# Side chains at the interface of a minibinder and a bacterial nuclear transport factor 2 family protein

The target is a bacterial protein of the nuclear transport factor 2 family: MFFQSAQGATPKDNAALVTDYLHALFFDKDLNAVEQYWGTQMIQHNPTLPDGHAVLRQIIGKLGPDFKYEQGLTMNKGNFVMVHGRYTGWGPKPMVGVDIFRIENGKVVEHWDVLQEEVPADKSPNGHAMFPAK

The starting minibinder has 89 residues: MSYEERKGKKILKELRKLEKETGSLKKVTKVLLKKLKENFNVPPEIFEMYKILLNILAKDPVPSKEEVEVFFEYVEKILKGVVRAELAQ

Structure prediction before any mutation:
């Protein structure tokens, strides 16, 4: 008797799913990744973005050549994936923070973030970089 | 409908008229940002992000119909969000 999964990714596969999404979107610049990886429900908790993916897709498609995303420590628990990362060119200064994704049926369905302006190590009283966590 | 909700809807109507008259999302962005500053208590960090994202969305000087539709989808969400924040105080 053959067991067949109807639902897709396990918890550790969820981190790989999010990594593939971020790579396709930000490194490969494949805007179809927005539609491919997000479910029909796209619940957004970033206070400046609406639900859904149409606005995000157009924003990312119009980012300038100075935009850069660096993926760092990636961890998951259950259906949630947390990604430490660094954004250059999203705002006026580099940002460091965490993106949180909820996965349902192999799709990204919900997103949160917490971002902070980067303070370089040489301007920090403790002398340590904010990114990466390693 | 609350006073803040009516104000948001009035602003939206004015912005849609401005786009129809000018064809310029950049002009709509400038007016929207002024209206946000004059009419709502938007936290400075949030206001700066609205400014950045609106300017990105308004980049094309001759926007397609889809670009206009997506831009106004964002404008509507901004206005609904700032109204909701005012009502929650």
């Amino acid at each position: 008797m053959f067991f067949q999964s109807a639902q897709g990714a396990t918890p550790k596969d969820n981190a790989a799913l999010v990594t593939d999404y971020l790579h396709a979107l930000f490194f490969d610049k494949d805007l179809n990744a927005v539609e491919q990886y997000w479910g029909t429900q796209m619940i957004q908790h970033n206070p400046t973005l609406p639900d859904g993916h149409a606005v995000l897709r157009q924003i990312i498609g119009k980012l300038g050549p100075d935009f850069k995303y660096e993926q760092g420590l990636t961890m998951n628990k259950g259906n949630f994936v947390m990604v430490h990362g660094r954004y250059t060119g999203w705002g006026p200064k580099p940002m460091v923070g965490v993106d949180i994704f909820r996965i349902e049926n192999g799709k990204v369905v919900e997103h949160w973030d917490v971002l902070q302006e980067e303070v370089p190590a040489d301007k920090s009283p403790n002398g340590h970089a904010m990114f990466p966590a390693k | 409908m609350s006073y803040e909700e009516r104000k948001g809807k009035k602003i939206l109507k004015e912005l849609r008229k401005l786009e129809k008259e000018t064809g310029s999302l950049k002009k709509v962005t400038k007016v929207l940002l002024k209206k946000l500053k004059e009419n709502f208590n938007v936290p400075p960090e949030i206001f700066e992000m609205y400014k950045i994202l609106l300017n990105i969305l308004a980049k094309d000087p001759v926007p397609s119909k889809e670009e206009v539709e997506v831009f106004f989808e964002y404008v509507e969400k901004i206005l609904k969000g700032v109204v909701r924040a005012e009502l929650a105080q």

The site on the target includes a loop from Pro47 to Pro50, a helix bearing Ala54, Val55, Gln58, Ile59 and Lys62, and Trp90 in a separate loop. The binder covers this largely nonpolar surface with its helices 3 and 4. All structures and outcomes described here are computed predictions about the interface, not measurements.

Each design is compared with the parent sequence, meaning the best one so far. Swaps always refer to binder residues.

## Facing the target helix and the Thr48 loop

Glu67Met/Glu73Arg is expected to reduce affinity sharply. In helix 4 of the parent sequence, Glu67 forms a salt bridge with target Lys62, and Glu73 rests against target Val55. Methionine cannot keep that bridge, while arginine reverses the charge at position 73. The design has no reliable predicted placement on the target, and either swap could be responsible.

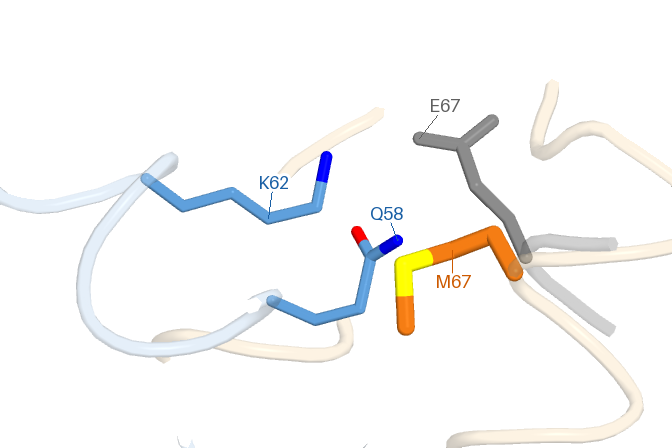
Glu67Met is shown near target Gln58 and Lys62, with the old side chain in gray, the new one in orange and target residues in blue. Throughout, dashed lines are the polar contacts of just the one model drawn; the description keeps to bonds found in a majority of the models.

With Leu53Arg, predicted affinity falls steeply. Binder Leu53, in helix 3, sits among target Leu49, Ile59 and Trp90, and the arginine design yields no convincing complex. A long, charged side chain is probably costly to bury among these hydrophobic groups.

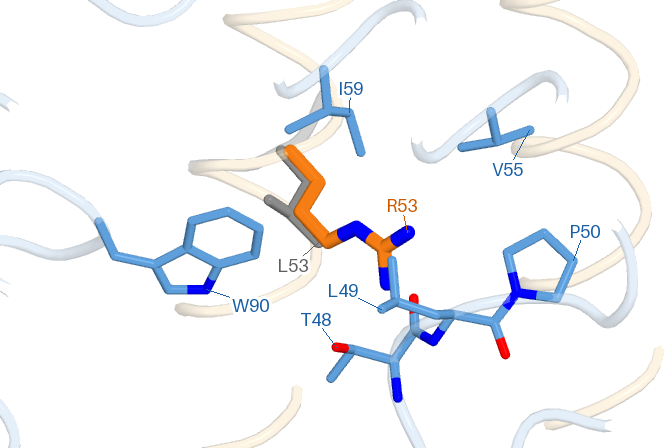
Leu53Arg is laid onto the parent's pose, near target Leu49, Ile59 and Trp90.

Tyr50Phe/Ile56Asp is a far poorer predicted binder. In the parent sequence, Tyr50 touches target Thr48, and Ile56 lies against target Ile59 and Lys62. The new contacts are too uncertain to describe. Placing a carboxylate beside the target's isoleucine seems more disruptive than removing a hydroxyl, but this design does not separate the two.

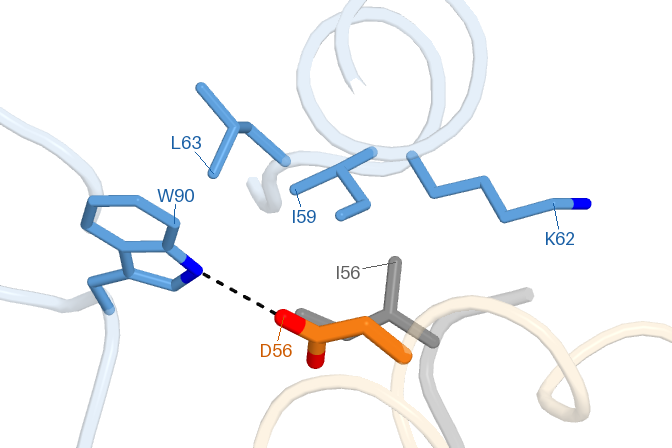
Ile56Asp is shown with target Ile59, Lys62, Leu63 and Trp90.

Ile56Leu is predicted to be neutral. Where isoleucine presses against target Ile59 and Lys62, leucine only grazes them and neighboring Leu63. Keeping the same size and hydrophobicity appears sufficient despite the different branching. With no gain, the parent sequence keeps isoleucine.

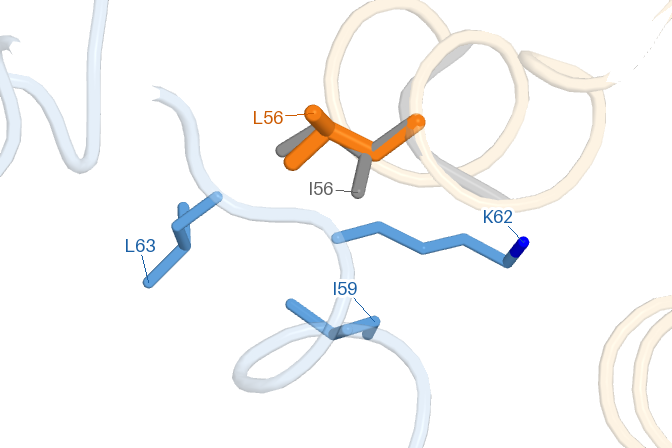
Ile56Leu is shown with target Ile59, Lys62 and Leu63.

Ile56Gln is expected to hurt. The model no longer settles on a dependable binding arrangement, so the fate of the contacts with target Ile59 and Lys62 is unclear. A polar amide is likely a poor substitute for a compact hydrocarbon here, even without a charge.

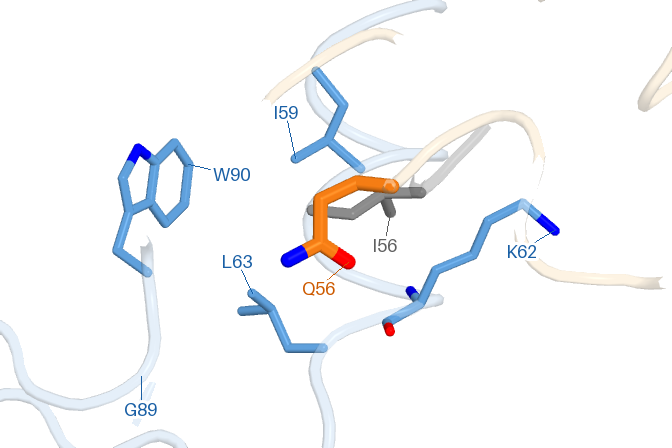
Ile56Gln is shown with target Ile59, Lys62, Leu63 and Trp90.

Tyr50His leaves predicted affinity about where it is. Histidine leans on target Thr48 just as tyrosine does, suggesting that a smaller, more polar ring can supply this contact. The swap is not carried forward.

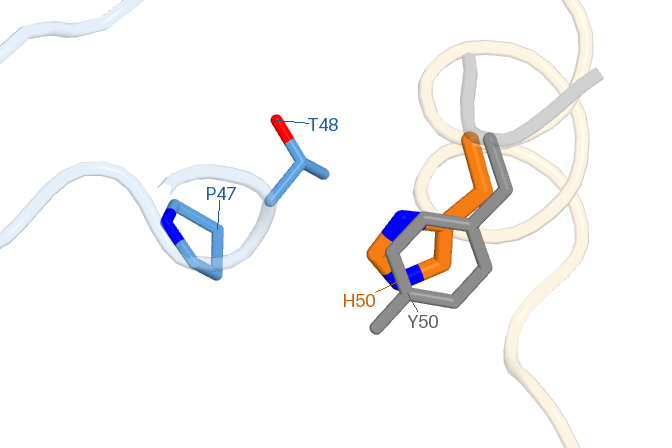
Tyr50His is shown beside target Pro47 and Thr48.

Ile56Leu/Leu87Glu is also predicted to be neutral and is set aside. Binder Leu56 now sits against target Ile59, Lys62 and Leu63, while position 87 in helix 4 makes no consistent target contact as either residue. Elsewhere, binder Tyr74 loses its packing against target Thr48. The result agrees with leucine being an acceptable substitute at position 56.

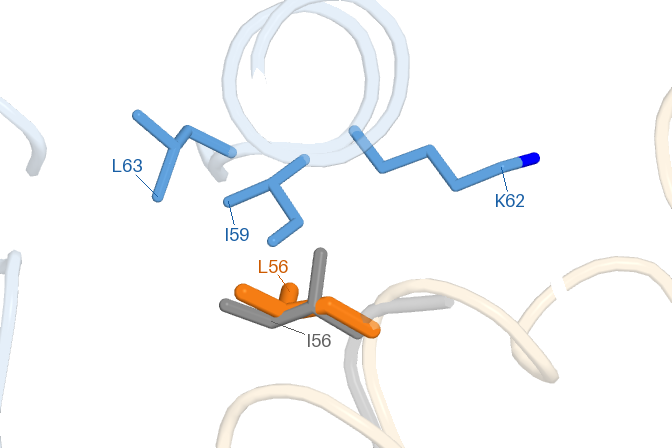
The Ile56Leu swap of this pair is shown with target Ile59, Lys62 and Leu63.

## Around target Pro50, Val55 and Ile59

Glu73Lys/Tyr74His is predicted to be strongly deleterious. In the parent sequence, Glu73 touches target Val55, while Tyr74 hydrogen-bonds to the backbone of target Thr48 and nestles against that residue, Pro50 and Val55. No trustworthy complex emerges for the design. Histidine may be too short to reproduce tyrosine's hydrogen bond, though the neighboring charge reversal could also contribute.

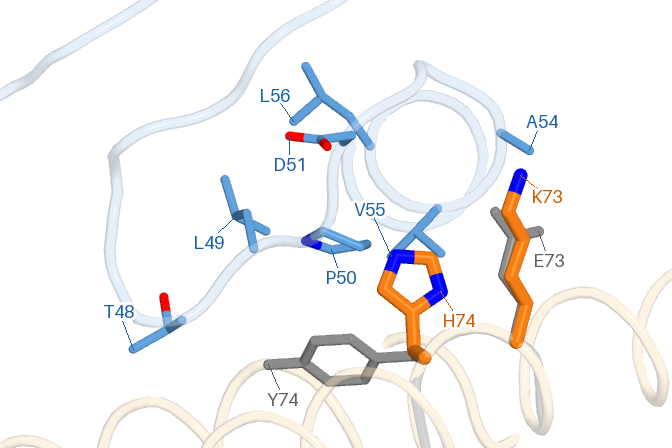
Glu73Lys/Tyr74His is laid onto the parent's pose, near target Thr48, Pro50, Asp51 and Val55.

Predicted affinity falls a long way with Ile56Tyr. Isoleucine fits against target Ile59 and Lys62, whereas the tyrosine design cannot be placed with any certainty. Since leucine is tolerated and glutamine is not, the position seems to need modest size as well as nonpolar character.

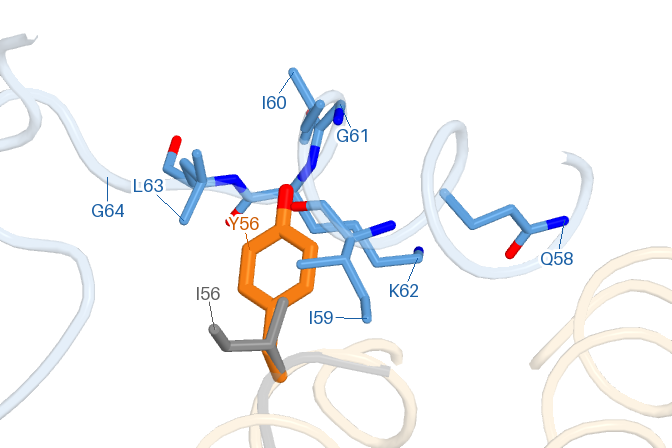
Ile56Tyr is laid onto the parent's pose, beside the target segment from Gln58 to Gly64.

Lys77Ala is expected to enhance affinity greatly. Both lysine and alanine at this helix 4 position contact target Pro50. Binder Tyr74 gives up its packing against target Thr48 but retains the backbone hydrogen bond. These contacts do not explain so large a gain. Possibly alanine, which favors helices, meets the proline without confining a flexible, charged chain. This design becomes the parent sequence.

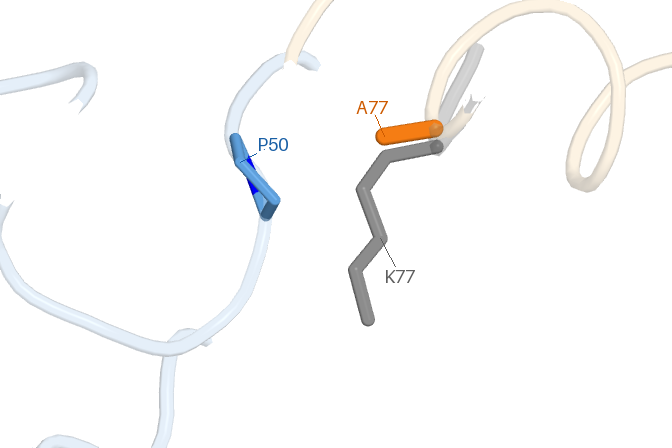
Lys77Ala is shown beside target Pro50.

## Between target Thr48 and Trp90

Leu53Phe/Tyr74His is a much poorer predicted binder than the new parent sequence. Binder Phe53 keeps leucine's contacts with target Ile59 and Trp90 and adds target Thr48 and Leu49. Binder His74 touches target Leu49 and Val55, but lacks tyrosine's hydrogen bond and its contact with target Pro50. Binder Met49 also parts from target Trp90, and binder Glu73 from target Val55. The lost hydrogen bond is a plausible cause, as is crowding by phenylalanine.

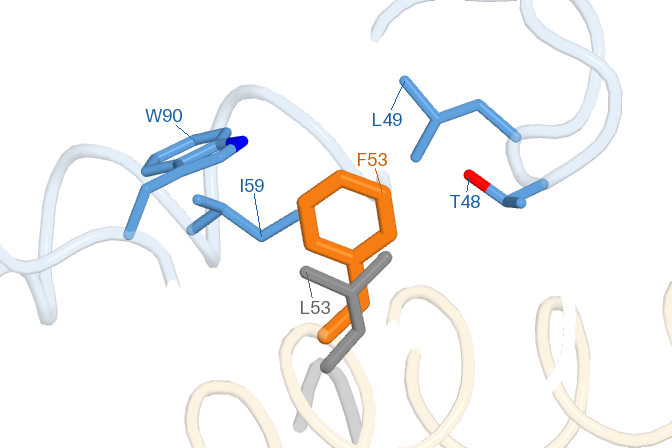
Leu53Phe is shown among target Thr48, Leu49, Ile59 and Trp90.

Met49Gln is expected to make little difference. Glutamine preserves methionine's contact with target Thr48 and drops the one with target Trp90, which therefore seems dispensable at this helix 3 position. Methionine stays in the parent sequence.

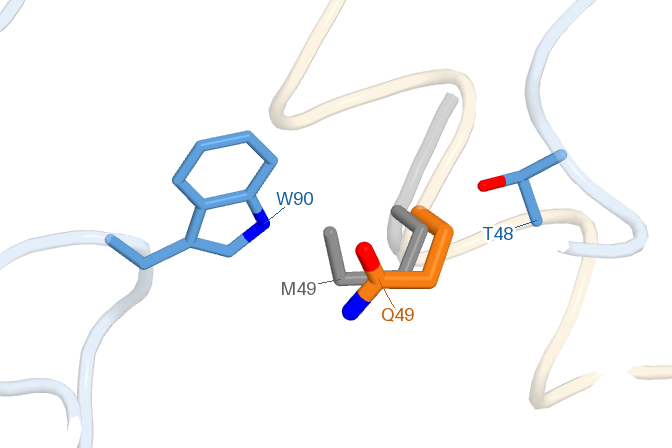
Met49Gln is shown with target Thr48 and Trp90.

With Leu53Asn/Leu57Met, predicted affinity rises. Binder Asn53 still touches target Ile59, and it replaces leucine's nonpolar contact with target Trp90 by a hydrogen bond. Tryptophan is mostly hydrophobic, but its ring NH can donate to an amide oxygen. Binder Met57 keeps leucine's contacts with target Gln58 and Ile59 and also reaches Val55 on the same helix.

Nearby, binder Ile52 now meets target Trp90 as binder Met49 leaves it, and binder Glu67 gains packing and a backbone hydrogen bond with target Gln58. Neither swap can take the credit alone, and both join Lys77Ala in the parent sequence.

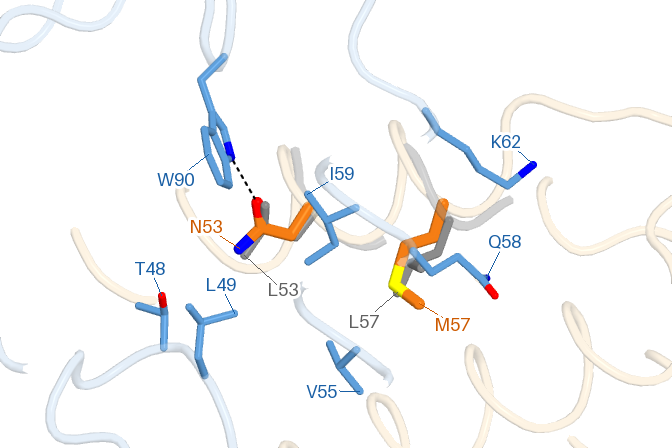
Leu53Asn/Leu57Met is shown with target Val55, Gln58, Ile59 and Trp90.

Asn53Ser/Tyr74Leu is expected to hurt badly. Binder Ser53 merely brushes target Thr48, Leu49 and Ile59, without asparagine's hydrogen bond to target Trp90. Binder Leu74 retains only target Val55, losing Pro50 and the bond to the Thr48 backbone. Packing also disappears between binder Ile46 and target Thr48, and between binder Glu67 and target Lys62. Both replacements may be too short to reach their partners, and leucine's side chain cannot hydrogen-bond at all.

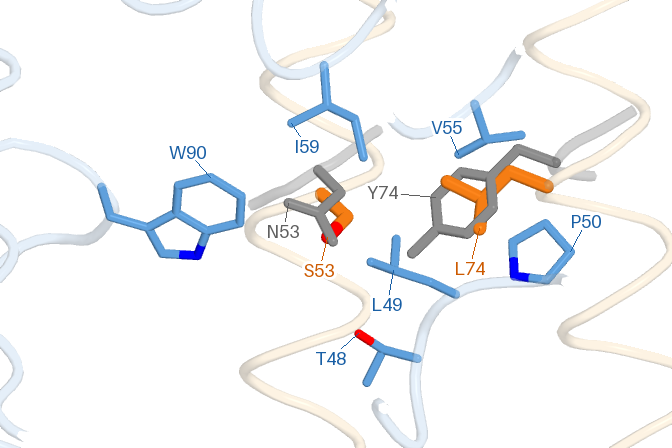
Asn53Ser/Tyr74Leu is shown with target Thr48, Pro50, Val55, Ile59 and Trp90.

## Around target Gln58, Lys62 and Trp90

Met49Gln/Ile56Met is predicted to be deleterious. Binder Gln49 maintains the contact with target Thr48. Binder Met56 keeps target Ile59 but trades Lys62 for Leu63 and Trp90, and binder Glu67 also stops packing against that lysine. Because Met49Gln is neutral in the previous parent sequence, suspicion falls on the longer, unbranched side chain at position 56.

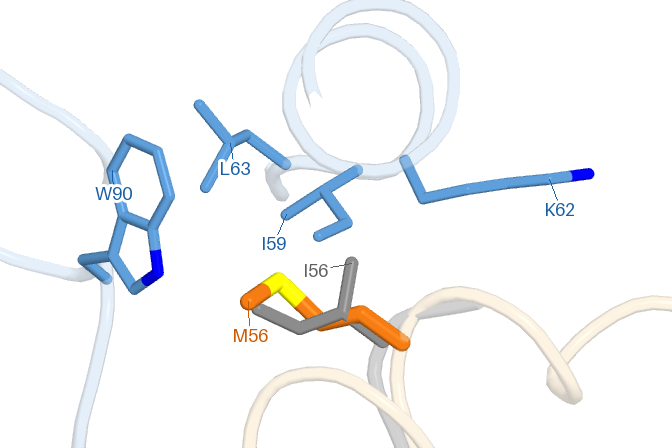
Ile56Met is shown with target Ile59, Lys62, Leu63 and Trp90.

Asn53Leu/Glu67Thr is expected to reduce affinity. The restored leucine lies against target Ile59 and Trp90 with no hydrogen bond. Binder Thr67 still touches target Gln58, but loses the backbone hydrogen bond there and all contact with target Lys62. Binder Asp60 takes up a salt bridge to that lysine, and binder Met49 returns to target Trp90. These gains apparently fail to offset the losses, which cannot be ranked from this pair.

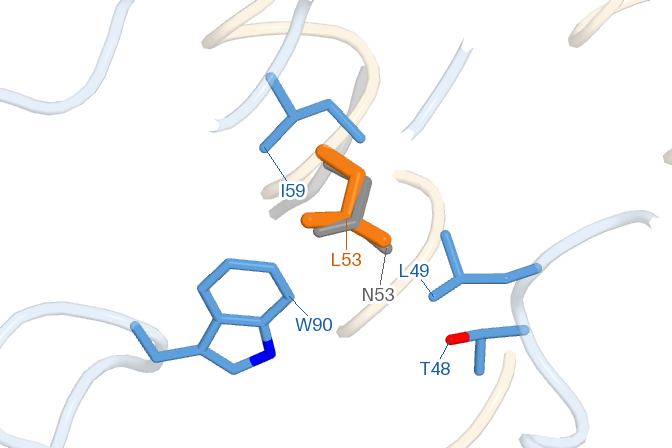
Asn53Leu is shown among target Thr48, Leu49, Ile59 and Trp90.

Predicted affinity holds steady with Phe71Thr. The phenylalanine in helix 4 only skims target Gln58, whereas threonine hydrogen-bonds to it. A new hydrogen bond may bring little when it simply replaces bonds to water. The swap is not kept.

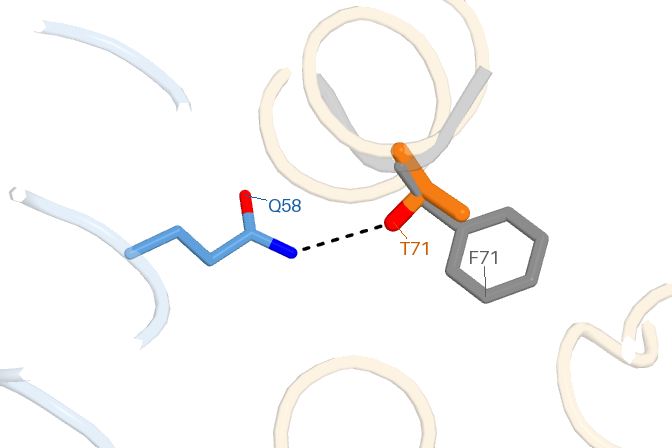
Phe71Thr is shown beside target Gln58.

Met1Glu/Asn53Tyr is a poorer predicted binder. Binder position 1 has no persistent target contact before or after the swap. Binder Tyr53 lies against target Leu49, Ile59 and Trp90 but lacks asparagine's hydrogen bond to the tryptophan. That loss, or the ring's bulk, is the likelier cause, although the swap is not tested alone.

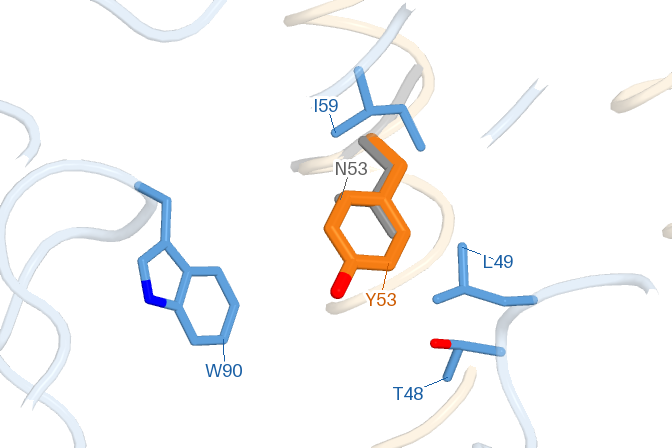
Asn53Tyr is shown among target Thr48, Leu49, Ile59 and Trp90.

## The interface as a whole

The best design overall carries Leu53Asn/Leu57Met/Lys77Ala. It is a far better predicted binder than the start, and its interface is modelled with confidence.

Its sequence is: MSYEERKGKKILKELRKLEKETGSLKKVTKVLLKKLKENFNVPPEIFEMYKINLNIMAKDPVPSKEEVEVFFEYVEAILKGVVRAELAQ

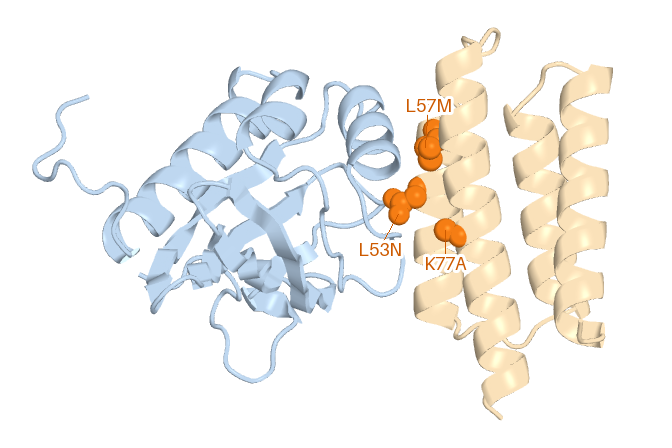
The whole final complex shows the target in pale blue and the binder in pale orange, with the side chains of Leu53Asn/Leu57Met/Lys77Ala as orange spheres.

Against this target, the predictions favor close nonpolar packing with well-placed polar partners. On binder helix 3, that means a medium-sized, branched hydrocarbon at position 56, either isoleucine or leucine, facing target Ile59 and Lys62. They also favor binder Asn53 and Met57 together, the first bonding to target Trp90 and the second lying along the target helix. Binder positions 49 and 50 appear more forgiving, accepting glutamine and histidine respectively.

On binder helix 4, the clearest predicted preference is for alanine over lysine at position 77, opposite target Pro50. The predictions also favor keeping binder Tyr74 for its bond to the target Thr48 backbone, and binder Glu67 for its salt bridge to target Lys62, though the evidence for both comes from paired swaps.

The swaps most clearly disfavored are arginine at binder position 53 and glutamine or tyrosine at 56. With less certainty, the predictions argue against aromatic rings or serine at 53, aspartate or methionine at 56, a positive charge at 73, and shorter replacements for the tyrosine at 74.